The target was the TfoX N-terminal domain-containing protein from Microbacterium.

Target sequence: MGPDARTVFDDIAAEYMMLPGVDIGPMFGSEGLRIRGKVFAFLGYRSGLIAKLPEERVTALERTGRAERMTMRGRAMREWVFAGPDALDLWPDIVAEAYAFVDRITPR

Starting minibinder sequence: DEDGGDYSLEELRVFWSVAHAENGGKISSEFLAAGARQLLRVVEREGLITKEEAERLYEILSKDLKAFSRFMARMEEELERREQ

This is the structural model for those sequences.
Amino acid sequence: MGPDARTVFDDIAAEYMMLPGVDIGPMFGSEGLRIRGKVFAFLGYRSGLIAKLPEERVTALERTGRAERMTMRGRAMREWVFAGPDALDLWPDIVAEAYAFVDRITPR
Amino acid sequence: DEDGGDYSLEELRVFWSVAHAENGGKISSEFLAAGARQLLRVVEREGLITKEEAERLYEILSKDLKAFSRFMARMEEELERREQ
């Protein structure tokens, strides 16, 4: 009876929606958290959190065994991590890091 | 725009793959058309194709998921090769 992934993600997203430049916006018929139009986190397949982080942070999280570097068609993504619903406790920190990273690298 | 922001090719791969999986492998014609617009915009910006090529390819990629998938994979390979 734990909280479901959608509820956890939506609660986190509500906090970020109060920040300047943050919105929920489209990404190929789905939607994600964006800072000035760039997606930094979204809820994806397998009810997992998908977020953009510096490559070294993706590697560090992967080493914990609680998150995965995303791999698409055998191609490892440098800056994208997946954290499943068995790691919900990590989601607030991951989203915070993703926000800070994408905010920093997105031109004003 | 409704298709989202100015994506890198890696971002586009992530978003496309997730959306495809969430729809159980089913792709509507509108979804494929949106994907084709974004893919061609990205690869044109990266200098992998010309504007004229992008205009011609849209009619093909927006209507043929297999062609879309093969083209995207080819552009990913080409970009990786150029960045060596």

All structures and outcomes below were computed, and none was confirmed by experiment.

## Trial 1: Glu10

The first replacement evaluated was methionine in place of Glu10, and the result was a looser predicted binder than the starting design, which remained the baseline. On binder helix 1, the glutamate had rested against target Met77 and Trp80 and hydrogen-bonded to the backbone of target Arg78. Methionine's side chain cannot make that bond, a possible cause, although the variant could not be placed reliably.

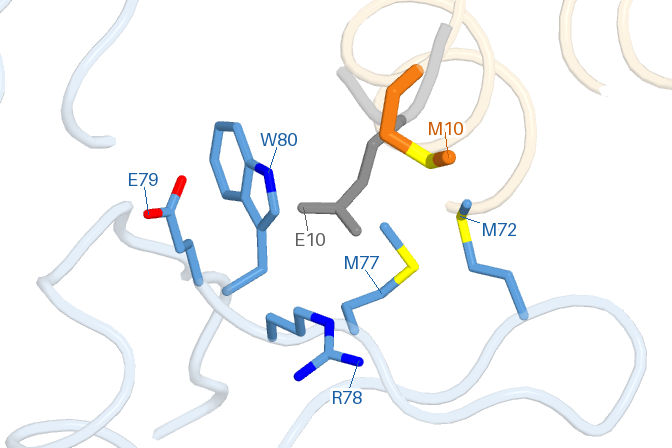
Methionine in place of Glu10 near target Met77, Arg78 and Trp80, with the old side chain gray, the new one orange and target residues blue. In every panel, a dashed line is a polar contact in that particular model; the text goes by what most predictions agree on, which may be fewer bonds.

## Trial 2: Asp6, Val18 and Ala73

With glutamine in place of Asp6, phenylalanine in place of Val18 and glutamine in place of Ala73, the binder was predicted to grip far worse. Binder Asp6 had made a backbone hydrogen bond to target Lys38, and binder Ala73 had no regular partner. The valine had nestled among target Phe42, Gly44, Tyr45 and Ile50. A phenyl ring may have been too bulky there, but three simultaneous changes and an uncertain pose left the cause open.

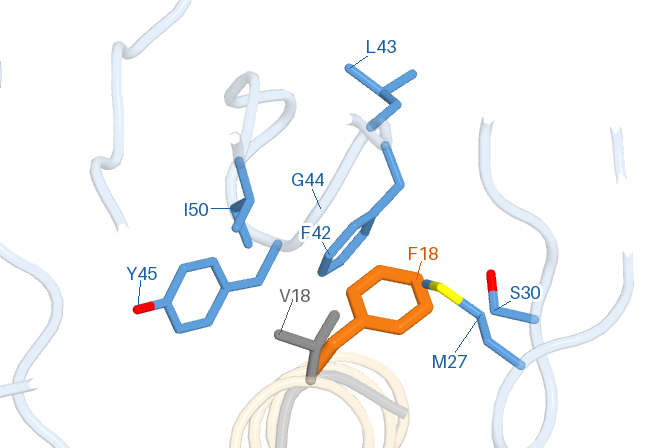
Phenylalanine in place of Val18, with target Phe42, Gly44, Tyr45 and Ile50.

## Trial 3: Ser69

Leucine in place of Ser69, set against the baseline, gave stronger predicted binding. The serine, on binder helix 4, had made no lasting contact, whereas leucine lay against target Arg73, plausibly using the nonpolar part of that long side chain. Binder Arg13 also gained a hydrogen bond to the backbone of target Met72. This variant became the baseline.

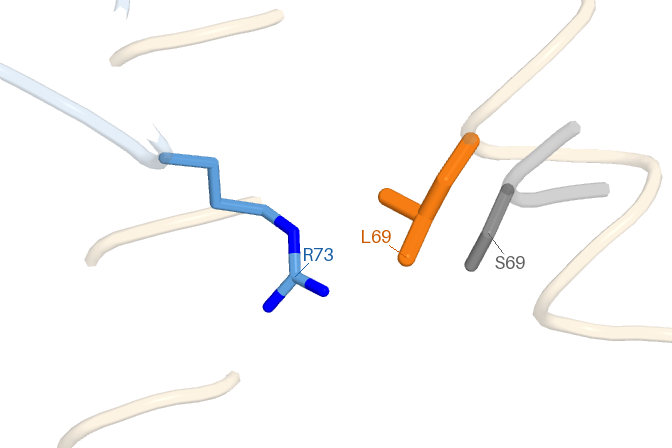
Leucine in place of Ser69, with target Arg73.

## Trial 4: Glu11, Ser17 and Leu69

When the binder took on tyrosine in place of Glu11, alanine in place of Ser17 and valine in place of Leu69, the result was a large predicted loss of binding. The glutamate had formed a salt bridge with target Lys38, while the serine and leucine had touched target Met72 and Arg73, respectively. The binder now sat differently, with its tyrosine at target Tyr45 and Thr71 and both other new residues at target Phe28. Losing the salt bridge may have contributed, but that change was not isolated.

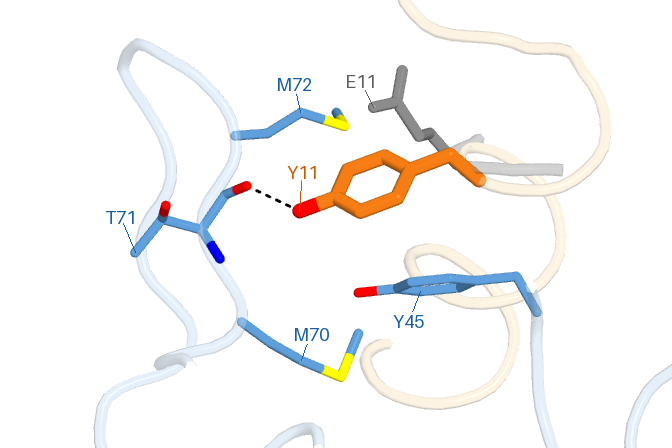
Tyrosine in place of Glu11, with target Tyr45 and Thr71 and the old binder laid onto the new pose.

## Trial 5: His20

Methionine in place of His20 was expected to weaken binding greatly. The histidine, on binder helix 1, had only grazed target Arg73, and the variant had no dependable placement. So faint a contact did not explain so large an effect.

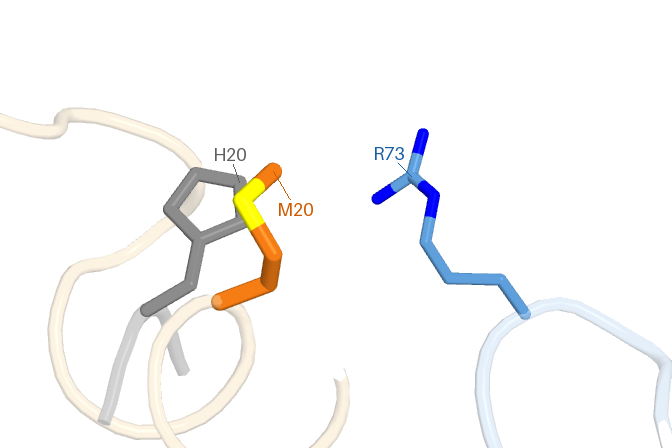
Methionine in place of His20, with target Arg73 and the variant laid onto the earlier pose.

## Trial 6: Val14

This trial evaluated alanine in place of Val14, which gave a far looser predicted binder than the baseline. The valine had reached from helix 1 into a hydrophobic cluster of target Phe42, Met70, Met77 and Trp80. The variant's position was unresolved, but alanine was probably too small to fill that space.

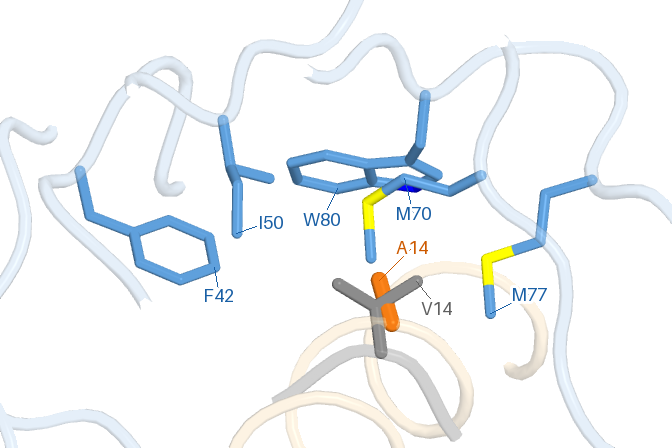
Alanine in place of Val14, with target Phe42, Met70, Met77 and Trp80.

## Trial 7: Glu22

With tyrosine in place of Glu22, the binder's modelled grip was far worse. The helix 1 glutamate had lain against target Gly44 and Tyr45 and hydrogen-bonded to the latter's backbone. The new ring still touched target Tyr45 but made no such bond, and binder Glu10 lost its bond to the backbone of target Arg78. Aromatic contact apparently could not make up for these polar links.

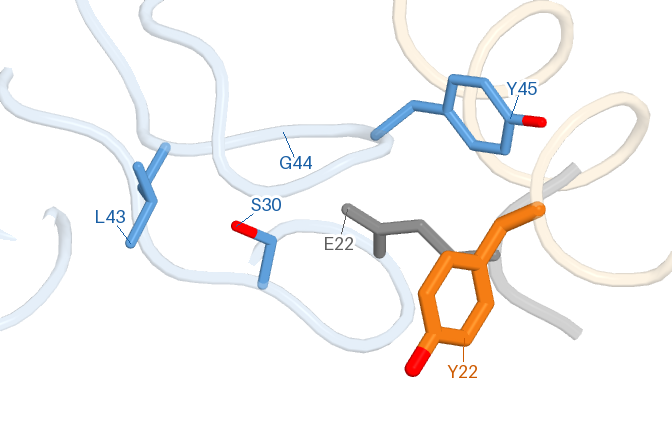
Tyrosine in place of Glu22, with target Ser30, Gly44 and Tyr45.

## Trial 8: Ala73

Compared with the baseline, aspartate in place of Ala73 made predicted binding stronger. The alanine on helix 4 had merely brushed target Arg75, while aspartate formed a salt bridge with target Arg73. That charge pairing probably outweighed the new proximity of binder Arg13 to the same arginine. Asp73 joined Leu69 in the baseline.

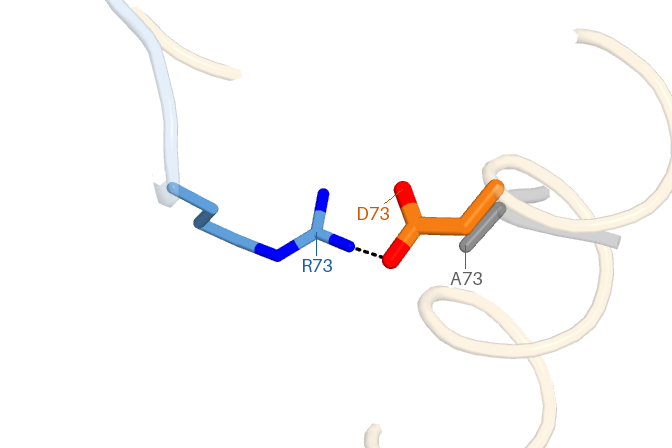
Aspartate in place of binder Ala73, with target Arg73.

## Trial 9: Arg13, Ser17 and Glu76

Giving the binder leucine in place of Arg13, asparagine in place of Ser17 and leucine in place of Glu76 brought essentially no change in predicted binding. Binder positions 13 and 17 still touched target Met72. Removing the arginine cost a hydrogen bond to that residue's backbone but took a positive charge away from target Arg73 and Arg75. Binder Leu76 traded a salt bridge with target Arg75 for packing against all three target residues. Gains and losses may have cancelled, and the baseline was kept.

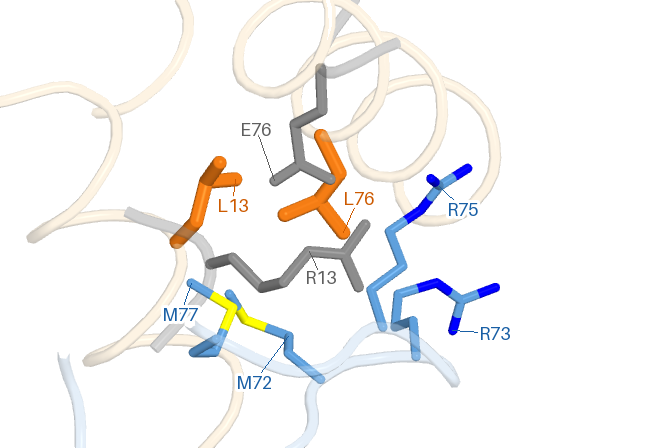
Leucines in place of Arg13 and Glu76, with target Met72, Arg73, Arg75 and Met77.

## Trial 10: Arg13, Phe15 and Ala34

Glutamine in place of Arg13, lysine in place of Phe15 and valine in place of Ala34 were together expected to weaken binding sharply. The arginine had contacted target Met72, Arg75 and Met77, and the helix 2 alanine had touched target Phe28. The phenylalanine had been surrounded by target Met27, Phe28, Val39, Phe42 and Trp80. A charge in that oily patch was a likely problem, though it was not tested alone and no trustworthy pose emerged.

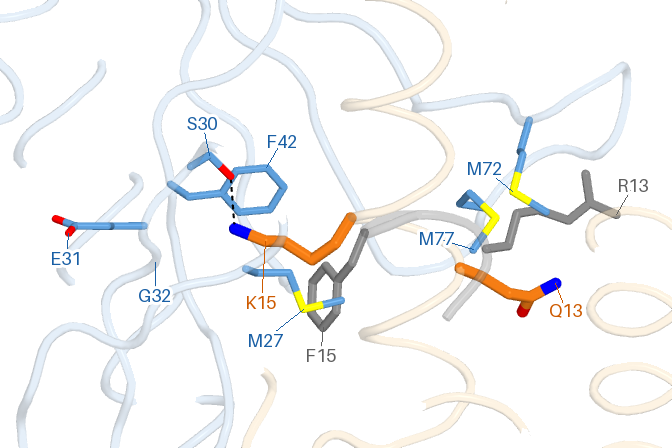
Lysine in place of Phe15 and glutamine in place of Arg13, with target Met27, Phe42, Met72 and Met77.

## Trial 11: Glu76

Under evaluation here was tyrosine in place of Glu76, and the predicted binding was looser than the baseline's. The glutamate had leaned on target Arg75 and formed a salt bridge with it, whereas tyrosine found no stable partner. Leucine had also given up that bridge in trial 9 but stayed in contact, so losing touch altogether may have been the cost, although that trial included other replacements.

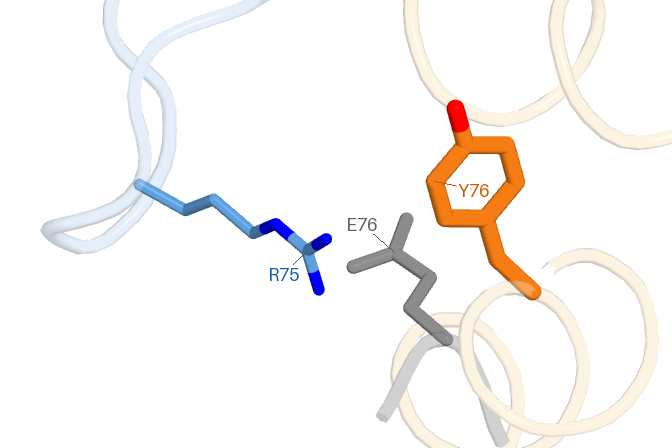
Tyrosine in place of Glu76, with target Arg75.

## Trial 12: Gly4, Trp16 and Phe31

With lysine in place of Gly4, tyrosine in place of Trp16 and histidine in place of Phe31, the binder gripped worse in the prediction. The loop glycine had skimmed target Pro26, Arg34 and Gly37, and lysine held no steady contact. Both new rings still met target Phe28, with histidine also reaching target Gly29. Smaller or more polar rings may have covered that phenylalanine less well, but the effects could not be separated.

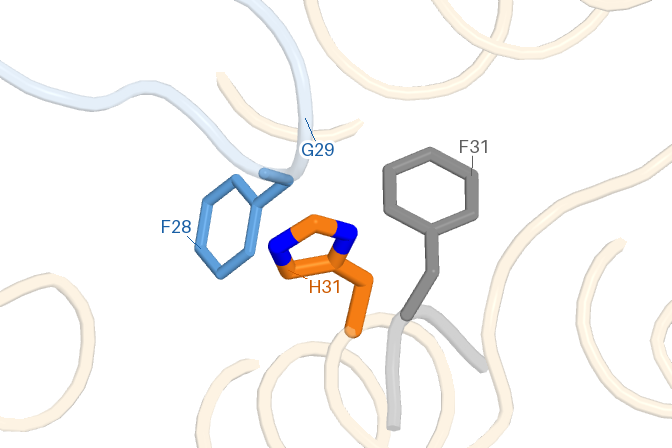
Histidine in place of Phe31, with target Phe28 and Gly29 and the old binder laid onto the new pose.

## Trial 13: Glu2, Glu10 and Glu11

When the binder received leucine in place of Glu2 and arginines in place of Glu10 and Glu11, a large loss of binding was predicted, with no credible pose. Binder Glu2 had hardly reached target Pro26. Binder Glu10, however, had hydrogen-bonded to the target backbone at Arg78 and Glu79, and binder Glu11 had formed salt bridges with target Lys38 and Lys52. Reversing the charges probably turned attraction to those lysines into repulsion.

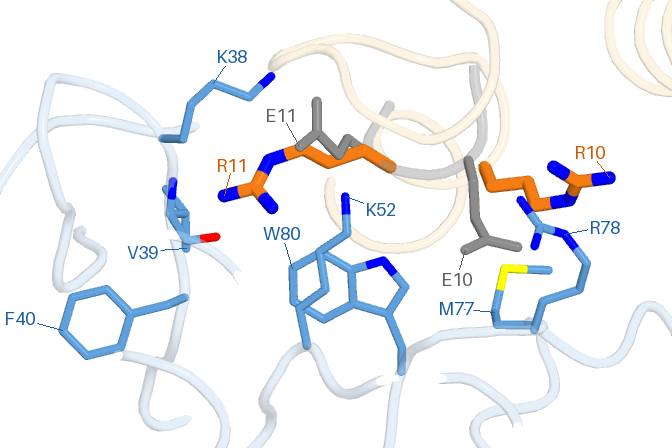
Arginines in place of Glu10 and Glu11, laid onto the earlier pose, with target Lys38, Lys52 and Arg78.

## Trial 14: Phe15

Aspartate in place of Phe15 was expected to weaken binding severely. The ring's contacts with target Met27, Phe28, Val39, Phe42 and Trp80 vanished, and the binder adopted another pose with the aspartate beside target Met72. Together with trial 10, this suggested that the hydrophobic patch accommodated neither charge.

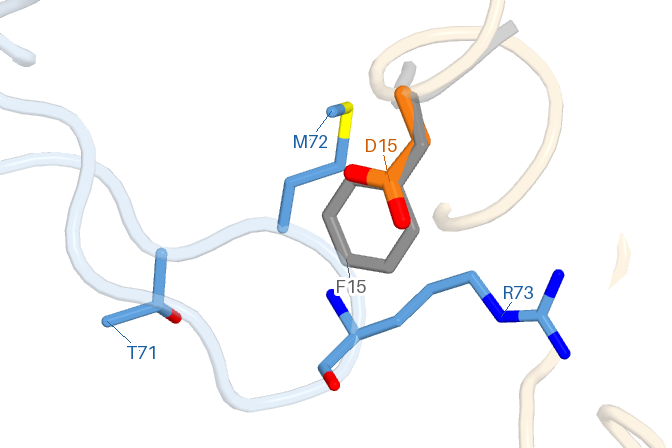
Aspartate in place of Phe15, with target Thr71, Met72 and Arg73 and the old binder laid onto the new pose.

## Trial 15: Trp16

The replacement evaluated was phenylalanine in place of Trp16, and it produced a far looser predicted binder. Both rings extended from helix 1 to target Phe28, so the contacts did not explain the drop. Tryptophan's broader surface may have mattered, which would also fit the decline in trial 12, where tyrosine held this position.

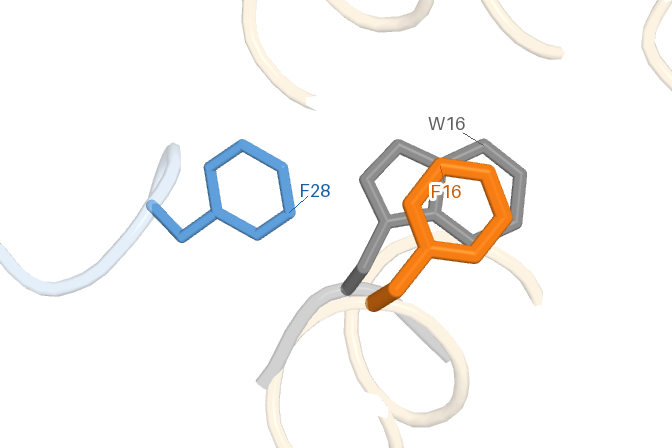
Phenylalanine in place of Trp16, with target Phe28.

## Trial 16: Val18

With methionine in place of Val18, the computed grip was worse. Methionine kept the valine's contacts with target Phe42, Tyr45 and Ile50 and added target Gly44, so touching more residues did not help. A compact, branched side chain seemed to suit this site better than a larger one, consistent with the phenylalanine variant in trial 2.

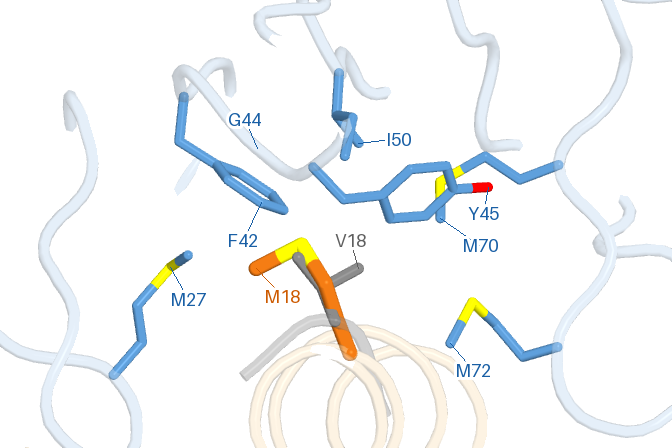
Methionine in place of Val18, with target Phe42, Gly44, Tyr45 and Ile50.

## Trial 17: His20, Lys66 and Glu83

Leucine in place of His20, glutamate in place of Lys66 and arginine in place of Glu83, weighed against the baseline, gave stronger predicted binding. None of the old residues had consistently touched the target. On helix 4, the new glutamate formed a salt bridge with target Arg73, while the new arginine approached the like-charged target Arg78. The leucine lightly touched target Met72, which did not explain why it was tolerated when methionine had fared badly in trial 5. The salt bridge was a plausible but unisolated contributor, and all three replacements entered the baseline.

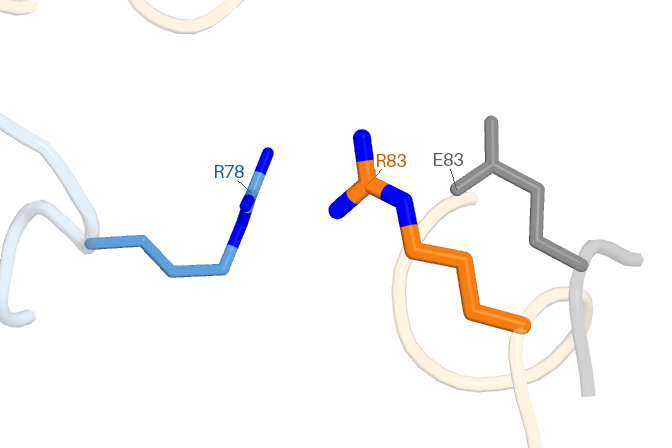
Arginine in place of Glu83, with target Arg78.

## Trial 18: Ala21

When the binder took on tyrosine in place of Ala21, the predicted result was a loss of binding, and the baseline stood. The helix 1 alanine had rested on target Tyr45, and the larger ring also reached target Arg46. Binder Glu10, however, lost its contacts with target Met77 and Arg78, suggesting that the added bulk shifted the helix.

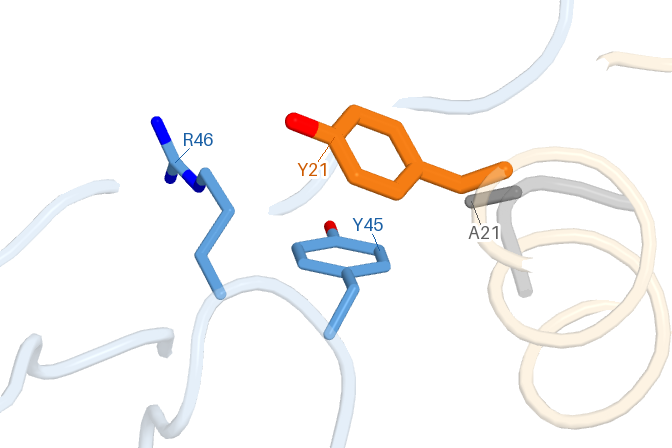
Tyrosine in place of Ala21, with target Tyr45 and Arg46.

## The best design

The design from trial 17 ranked best overall and was predicted to bind far better than the start. It carried forward Leu20, Glu66, Leu69, Asp73 and Arg83.

Final sequence: DEDGGDYSLEELRVFWSVALAENGGKISSEFLAAGARQLLRVVEREGLITKEEAERLYEILSKDLEAFLRFMDRMEEELERRRQ

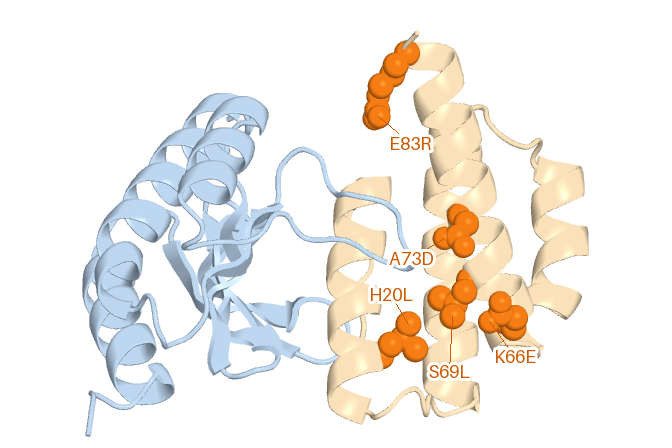
The whole final complex, with the target pale blue, the binder pale orange and side chains that differ from the start as orange spheres.

## What this target wanted from a binder

The predictions favored a closely fitted hydrophobic face on binder helix 1. Val14, Phe15 and Val18 covered the patch around target Phe42, binder Trp16 offered a large ring to target Phe28, and the small binder Ala21 fitted against target Tyr45. Acidic residues were favored around that face: binder Glu10 for the target backbone at Arg78, binder Glu11 for target Lys38, and glutamate over tyrosine at binder position 22.

Every improved design added contact between helix 4 and target Arg73. The favored arrangement was an aliphatic side chain at binder position 69, flanked by carboxylates at 66 and 73, with another carboxylate facing target Arg75, supplied in the final design by binder Glu77.

The predictions argued against shrinking binder positions 14 or 16, enlarging 18 or 21, and putting a charge at 15. A variant with positive charges at 10 and 11 also fared badly. Overall, they favored preserving the fit of the hydrophobic core while adding complementary side chains at little-used positions on its edge.